User: The target is the phage replisome organizer protein of Lactococcus lactis subsp. cremoris, and the binder is a nanobody, numbered sequentially.

Target: MEKEKKTETEELFSNYFSIFTNLSKKNLSRRAMALQVFITLSYEQKERSVIGANNYVEYYKSKNPGDNEAKFSINAYEFLSNMMFEEYQQKVKVKKETLGGLI

Starting nanobody: QVQLVESGGGSVQAGGSLRLSCAASGYTVELGVSAWFRQAPGKGDERVAVISSLFDITNYADSVKGRFTISQDNAKNTVYLQMNSLKPEDTALYYCASFQVSRSGGLTYNWGQGTQVTVSS

Co-folded model of the target and the binder:
């Protein structure tokens, strides 16, 4: 029972954390802080954090095409501790205004 | 060697209060994540509350939110669960757990043996 819960938590965290380390290597030094916050989440929140992380990274890259190192991205620890993943449960698209705009 | 020893369980009538304690040795409660779990007869385990003093985080199961409070005394290396407005469905074996991230980055955890809480109507 304990091993099953630990294994699932570690698998979810590995998925979550790899999304951020793939975005920016700055996250490598924050693994322990991120994991400690991650285990405080409910199971549903852990699942939602993976969804949110994927959507955030997609959004960040679309808004910041010249930032190859993702210097201004939120780090994995802050994304969890601020519950930001709840803001990214849906894919976020970057809209372009057309010439002549909305009229 | 990590040891967790729960105390404070017992029988109480519905509406009553109990305070559970979890005395820890072999690790520092202030630097880890501590939680209370419960197991009711014939049911799976439920995480009731979790605390991280280092990150100033507490979280509760919906079933106990507003009635239970997790806290810790870092000087005594002890974690508490204050249980108010107890209901018969709170009847369970309550046990504490500690979670730490090792230097290698792995998750380590330990469980106590538990203390019985029985709430009669």
């Amino acid at each position: 029972m304990e091993k099953e819960k630990k294994t699932e938590t570690e698998e979810l965290f590995s998925n979550y954390f790899s999304i951020f380390t793939n975005l920016s290597k700055k996250n490598l030094s924050r693994r322990a802080m991120a994991l400690q916050v991650f285990i405080t989440l409910s199971y549903e929140q852990k699942e939602r954090s993976v969804i949110g992380a994927n959507n955030y990274v997609e959004y960040y890259k679309s808004k910041n095409p010249g930032d190859n190192e993702a210097k201004f991205s939120i780090n994995a620890y802050e994304f969890l501790s601020n519950m930001m993943f709840e803001e990214y449960q849906q894919k976020v698209k970057v809209k372009k205004e057309t010439l002549g705009g909305l009229i | 060697q990590v040891q967790l020893v729960e105390s404070g369980g017992g029988s109480v009538q519905a509406g009553g209060s109990l305070r559970l304690s979890c005395a820890a040795s072999g690790y520092t409660v202030e630097l880890g994540v501590s939680a209370w779990f419960r197991q009711a007869p014939g049911k799976g385990d439920e995480r009731v509350a979790v605390i991280s003093s280092l990150f100033d985080i507490t979280n509760y199961a919906d079933s106990v939110k507003g009635r239970f409070t997790i806290s810790q005394d870092n000087a005594k290396n002890t974690v508490y669960l204050q249980m108010n407005s107890l209901k018969p469905e709170d009847t369970a074996l309550y046990y504490c757990a500690s979670f730490q991230v090792s230097r290698s980055g792995g998750l380590t955890y330990n469980w106590g043996q538990g203390t019985q809480v029985t709430v009669s109507s």

Model: Every structure and binding effect here is computed, and however believable, none is measured.

User: What do I57L and L107I do to the nanobody?

Model: The pair is predicted to be advantageous and becomes the baseline. In CDR2, L57 rests against target V37 and T40, as isoleucine did. In CDR3, I107 keeps leucine's contacts with target E10, L35 and I39, including a backbone hydrogen bond to E10. Both edits shift a hydrophobic side chain's branch point, perhaps refining the fit, but the unchanged contacts don't explain the gain.

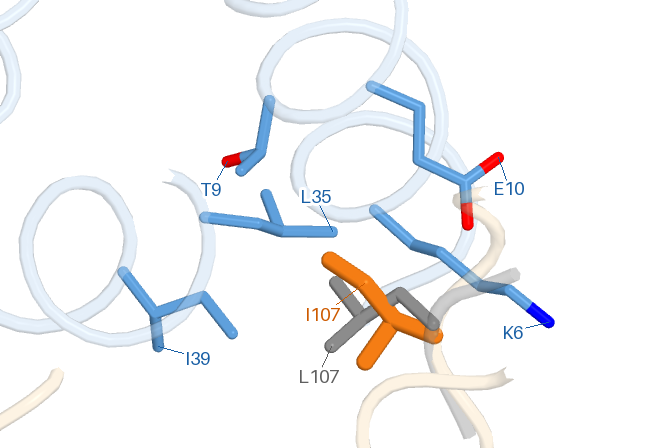
L107I beside target E10, L35 and I39, with the old side chain gray, the new one orange and target residues blue. Dashes in these pictures mark polar contacts in a single prediction; the text counts only contacts that most of the models share.

User: What about S52Y with V101L?

Model: The predicted effect is strongly negative. Binder S52 only grazes target Q36 and T40, while V101 sits against the helix at target A32 and L35. Both replacements are larger and may crowd that helix. The variant cannot be placed reliably, so its new contacts are unknown.

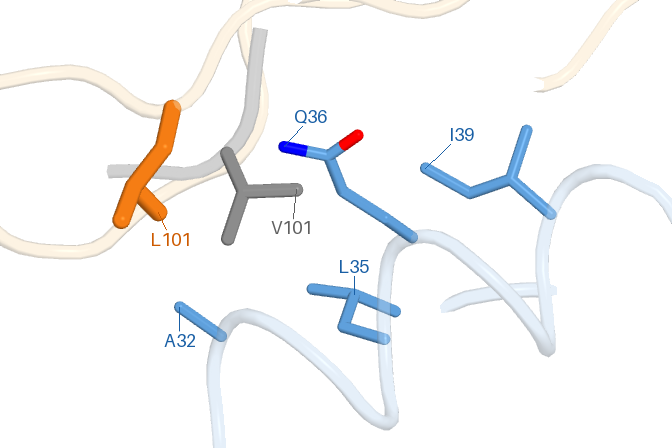
V101L near target A32 and L35, overlaid on the baseline pose.

User: And N59D, S104F, G106A and I107F?

Model: This variant comes out far behind, with no dependable modelled pose. Binder N59 hydrogen-bonds to target Q45 and the T40 backbone, and aspartate lacks its donor group. Phenylalanine may also be too bulky for I107's place against target L35 and I39. Binder S104 and G106 offer little contact to lose.

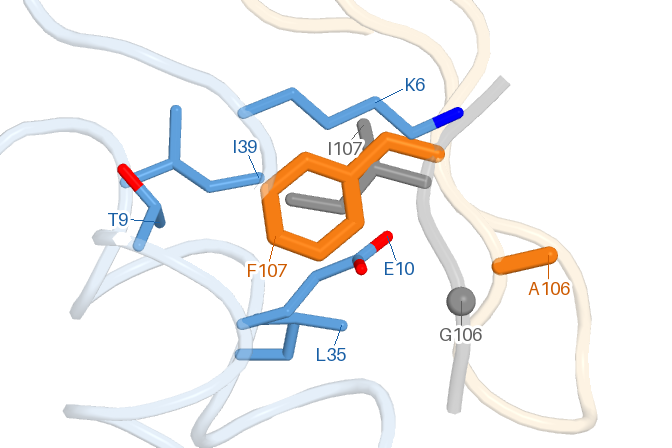
I107F and G106A near target E10, L35 and I39.

User: How do S52K, L57V, V101P and S104Y fare?

Model: They are expected to reduce affinity sharply. Valine shortens the binder's reach toward target V37 and T40, proline constrains CDR3 beside target A32 and L35, and lysine brings charge near Q36. Any of these could matter, since the resulting placement is uncertain.

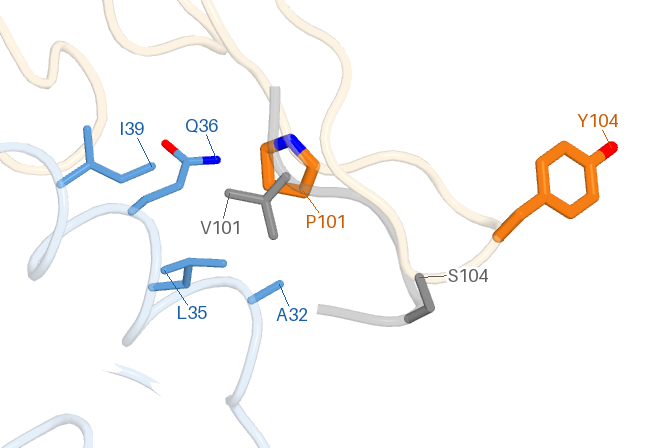
V101P and S104Y on the baseline pose, with target A32 and L35.

User: Suppose the edits are L31Y, F99Y, V101R and G106A.

Model: The modelled interaction gets much weaker, and no clear pose emerges. In the baseline, binder L31 makes a backbone hydrogen bond to target Q36, and F99 leans on target I39. One suspect is the long, charged arginine replacing V101 against nonpolar target A32 and L35.

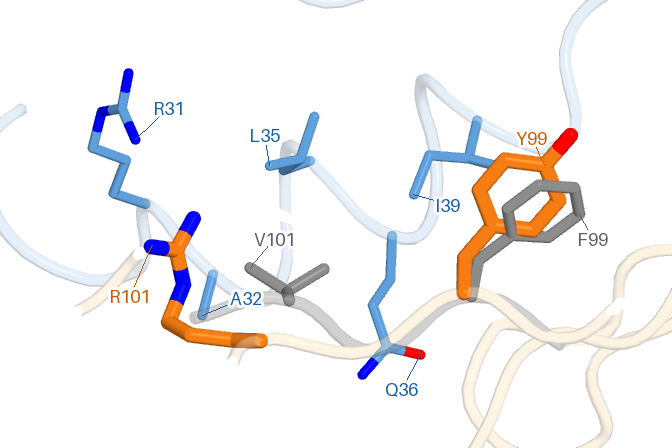
V101R and F99Y near target A32, L35 and I39, overlaid on the baseline pose.

User: What happens with G32L, L54F, F99L and I107K?

Model: They are predicted to be very damaging, leaving the binding geometry unresolved. Binder G32 and L54, both brushing target Q36, grow larger. Meanwhile F99 loses its ring and I107 becomes charged, which plausibly disrupts their shared hydrophobic cover over target I39.

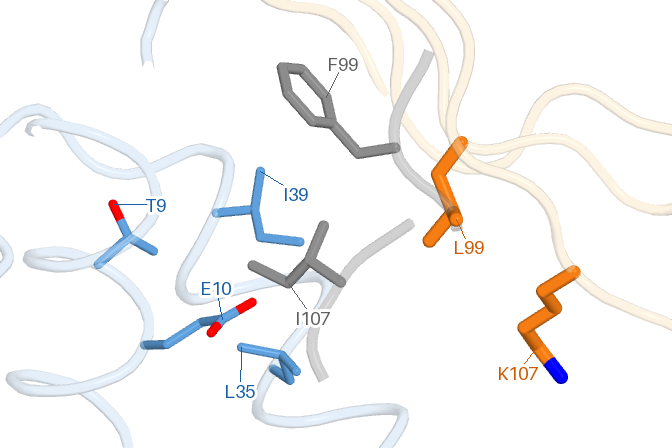
I107K and F99L on the baseline pose, beside target L35 and I39.

User: How about G32A, F99Y and G105A?

Model: This set comes out ahead in the prediction and is the new baseline. Binder A105 trades glycine's backbone hydrogen bond to target R31 for nonpolar contact with target R31 and A32. Y99 stays against target I39, binder A32 has no consistent partner, and I107 loses its hydrogen bond to target E10.

The added packing, or stiffer loops from replacing two glycines, may outweigh the lost bonds. F99Y also appeared alongside V101R, so it evidently need not be harmful itself.

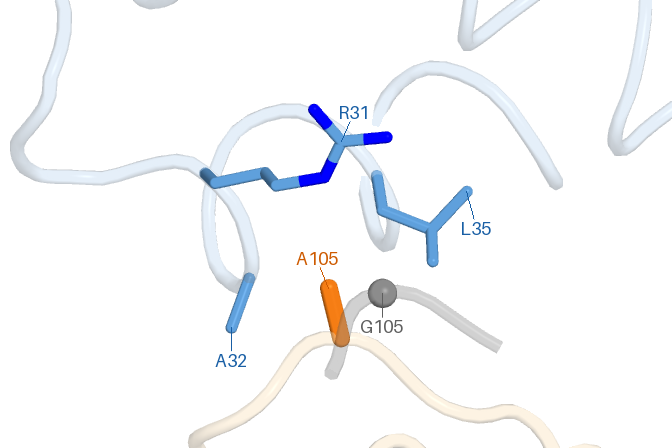
G105A beside target R31, A32 and L35.

User: What is the effect of N59S, Y99N and R103E?

Model: It is strongly negative in the prediction, with no trustworthy pose. Serine may be too short for N59's hydrogen bonds to target T40 and Q45, and asparagine offers target I39 little of Y99's hydrophobic surface. R103E reverses a charge that scarcely meets target A32.

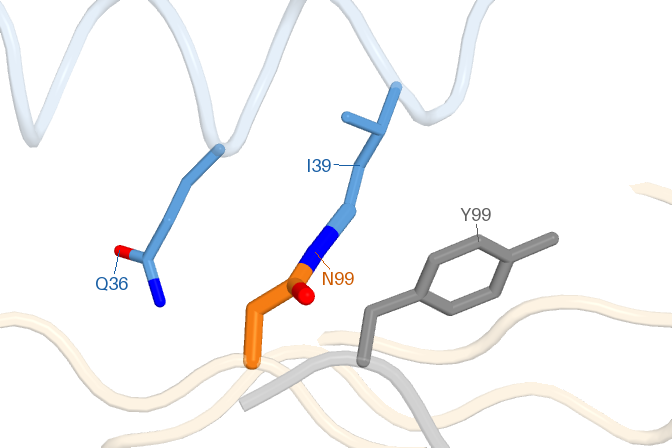
Y99N with target Q36 and I39.

User: And N59L, Y99M, V101W and I107F?

Model: The modelled interaction weakens greatly, and the nanobody finds no settled position. Leucine cannot make N59's side-chain hydrogen bonds. The other edits reshape the CDR3 surface over target L35 and I39, where two large rings may not fit in place of V101 and I107.

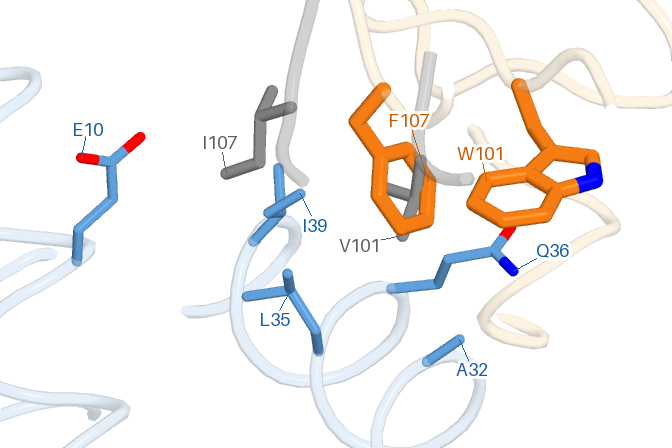
V101W and I107F near target A32, L35 and I39, overlaid on the baseline pose.

User: What do S102N and Y109W give?

Model: They are expected to reduce affinity substantially. Binder S102 just skims target A32, and Y109 lies against target K6. Tryptophan could in principle also lie along a lysine, and without a reliable pose the contacts leave this drop unexplained.

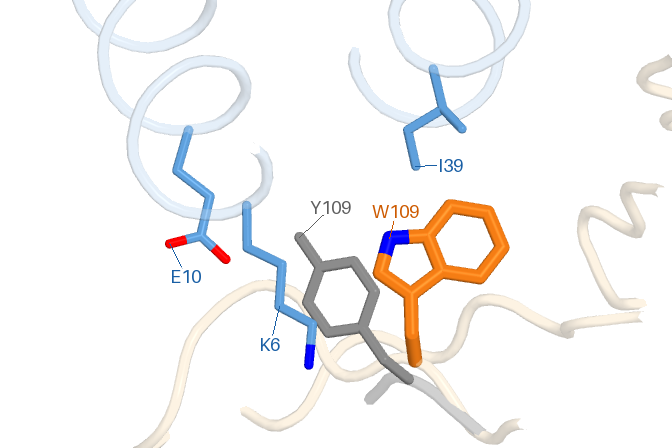
Y109W on the baseline pose, near target K6 and E10.

User: Consider V33Y, L57Q and Y99W.

Model: The combination falls far behind in the prediction, its placement unclear. Binder V33 in CDR1 nestles against target Q36 and I39, and Y99 also meets I39, so enlarging both may overfill that space. Glutamine additionally puts a polar group where L57 covers target V37.

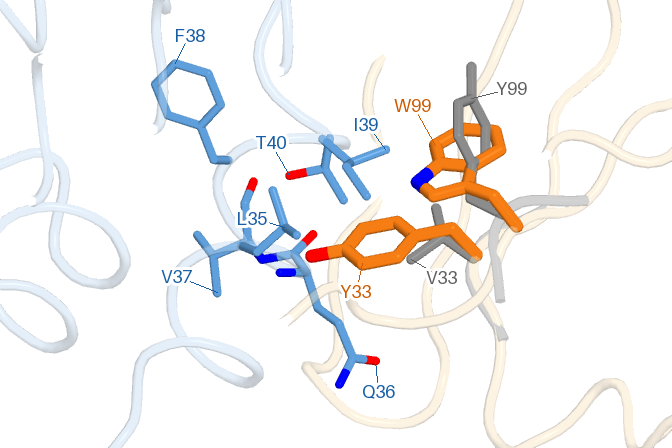
V33Y and Y99W near target Q36 and I39, overlaid on the baseline pose.

User: What about F55Y, L57D, S102Y and A105N?

Model: These are predicted to be highly damaging, and no convincing complex forms. Binder F55 touches target M33, Q36, V37 and Y77, with L57 adjoining it on V37. A hydroxyl and a carboxylate could be costly to bury there. The other edits add bulk near target R31 and A32.

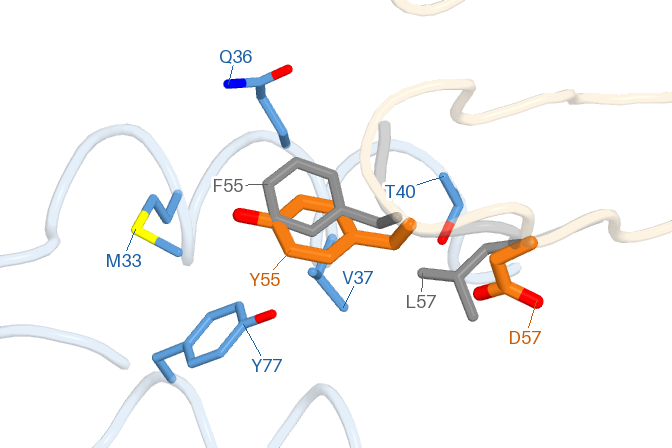
F55Y and L57D on the baseline pose, with target M33, V37 and Y77.

User: How does the baseline respond to S52L, L54K, F55L and Y109R?

Model: The edits are expected to enhance affinity, and all carry forward. Binder L52 lies against target Q36 and V37, which serine did little to cover, while L55 keeps only Y77 of phenylalanine's partners. K54 turns a glancing contact with target Q36 into a hydrogen bond. R109 retains contact with target K6 and adds a salt bridge to E10.

Elsewhere, binder L31 regains its backbone hydrogen bond to Q36, and A105 loses touch with target A32. The leucines may share the surface well while the basic residues add polar bonds, but no single edit can be credited.

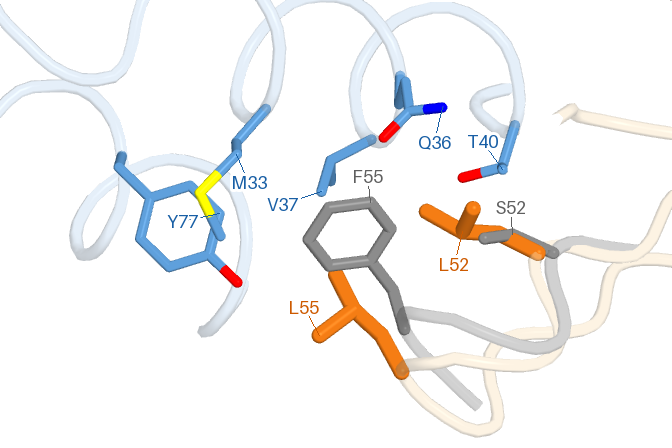
F55L and S52L beside target Q36, V37 and Y77.

User: What follows from A32G, V101K, A105W and R109L?

Model: The predicted effect is heavily negative, and the pose is doubtful. Leucine cannot maintain R109's salt bridge to target E10. Lysine brings charge to V101's site at target A32 and L35, tryptophan adds bulk beside target R31, and glycine may loosen CDR1.

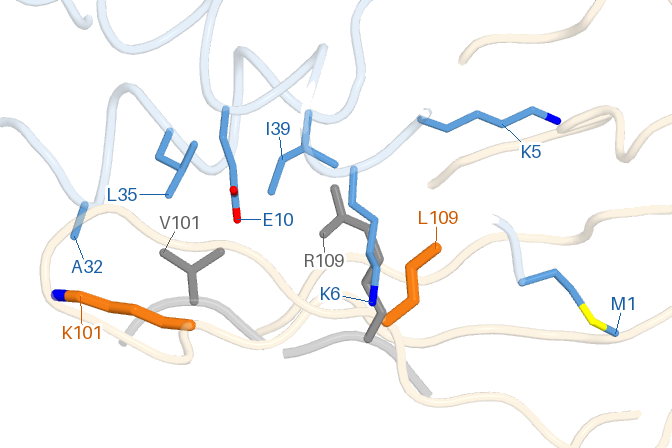
R109L and V101K with target K6, E10, A32 and L35.

User: And L52I, V101Y and R109K?

Model: The modelled interaction becomes far weaker, with no secure placement. Isoleucine preserves hydrophobicity near target V37, and lysine preserves charge near target E10, though both change shape. Tyrosine is the biggest departure and may crowd the helix that V101 touches.

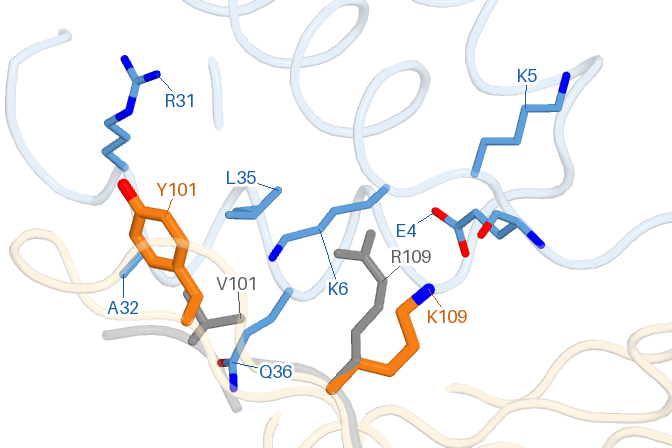
R109K and V101Y near target K6, A32 and L35, overlaid on the baseline pose.

User: What if L52I comes with Y99K and R103F?

Model: That also comes out far behind, without a credible predicted pose. Baseline Y99 both hydrogen-bonds to target E4 and covers I39. Lysine might pair with E4 but lacks the ring, while R103 has little contact to lose. L52I, shared with the previous variant, remains a suspect too.

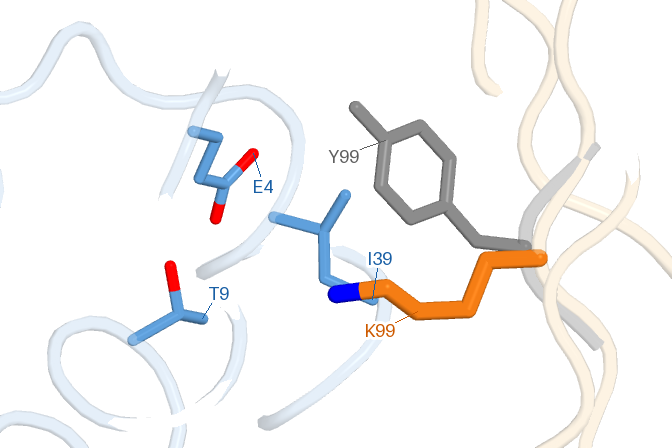
Y99K on the baseline pose, beside target E4 and I39.

User: How do L52Y, L55D and A105Q do?

Model: They are predicted to be severely damaging, and the arrangement is uncertain. Tyrosine may overfill L52's site at target Q36 and V37, and aspartate replaces L55's hydrophobic contact with target Y77 with a charge. Glutamine also needs more room than A105 beside target R31.

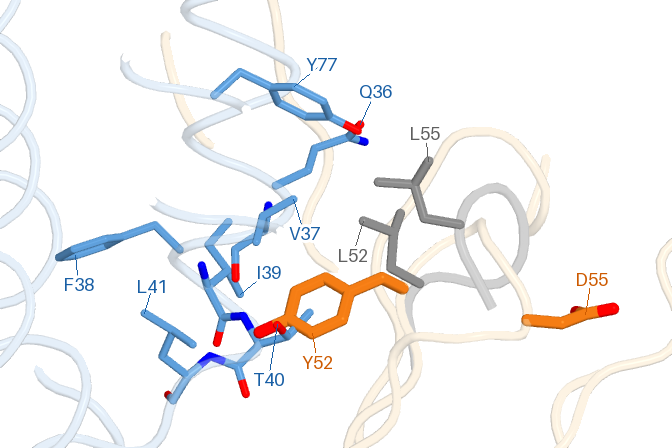
L52Y and L55D near target V37 and Y77, overlaid on the baseline pose.

User: What about L52N, L57W and Y99M?

Model: They are expected to reduce affinity greatly, again with no firm pose. Binder L52 and L57 both touch target V37, and making one polar and the other bulky probably spoils that fit. Methionine also lacks the hydroxyl that Y99 can offer target E4.

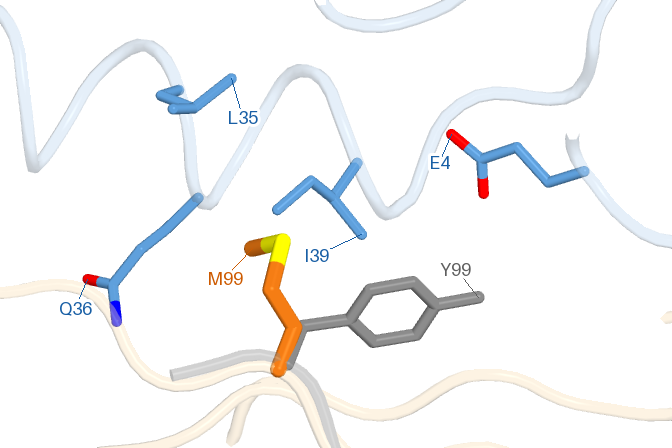
Y99M on the baseline pose, with target E4 and I39.

User: Which design is best overall, and what does this target want?

Model: The best carries G32A, S52L, L54K, F55L, I57L, F99Y, G105A, L107I and Y109R. It comes out far ahead of the start in the prediction, with a confidently modelled interface.

Final nanobody: QVQLVESGGGSVQAGGSLRLSCAASGYTVELAVSAWFRQAPGKGDERVAVILSKLDLTNYADSVKGRFTISQDNAKNTVYLQMNSLKPEDTALYYCASYQVSRSAGITRNWGQGTQVTVSS

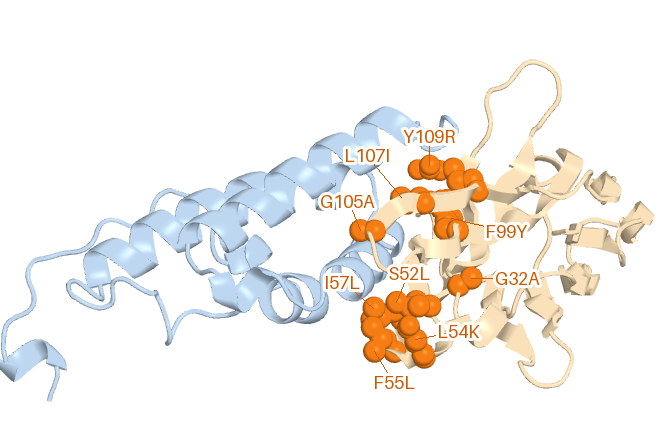
The final complex, with the target pale blue, the binder pale orange and side chains that differ from the start as orange spheres.

The predictions favor closely fitting hydrophobic side chains along the target helix from R31 to T40. Binder V33, V101 and I107 cover the face bearing target A32, L35 and I39, helped by aromatic Y99, with small A105 against R31. Binder leucines at 52, 55 and 57 cover target Q36, V37 and Y77, and V50 meets T40.

Around these, the predictions favor matched polar partners: binder K54 for target Q36, N59 for the T40 backbone and Q45, Y99 for E4, and R109 for E10. Framework R47, never edited, forms a salt bridge with target E4 and hydrogen-bonds to the backbone of I39 through L41.

They disfavor variants that replace binder V101 or N59, put an aromatic or charged residue at 107, make 57 polar, or move 99 away from phenylalanine or tyrosine. Since the edits always come in groups, these warnings apply most firmly to the combinations tried.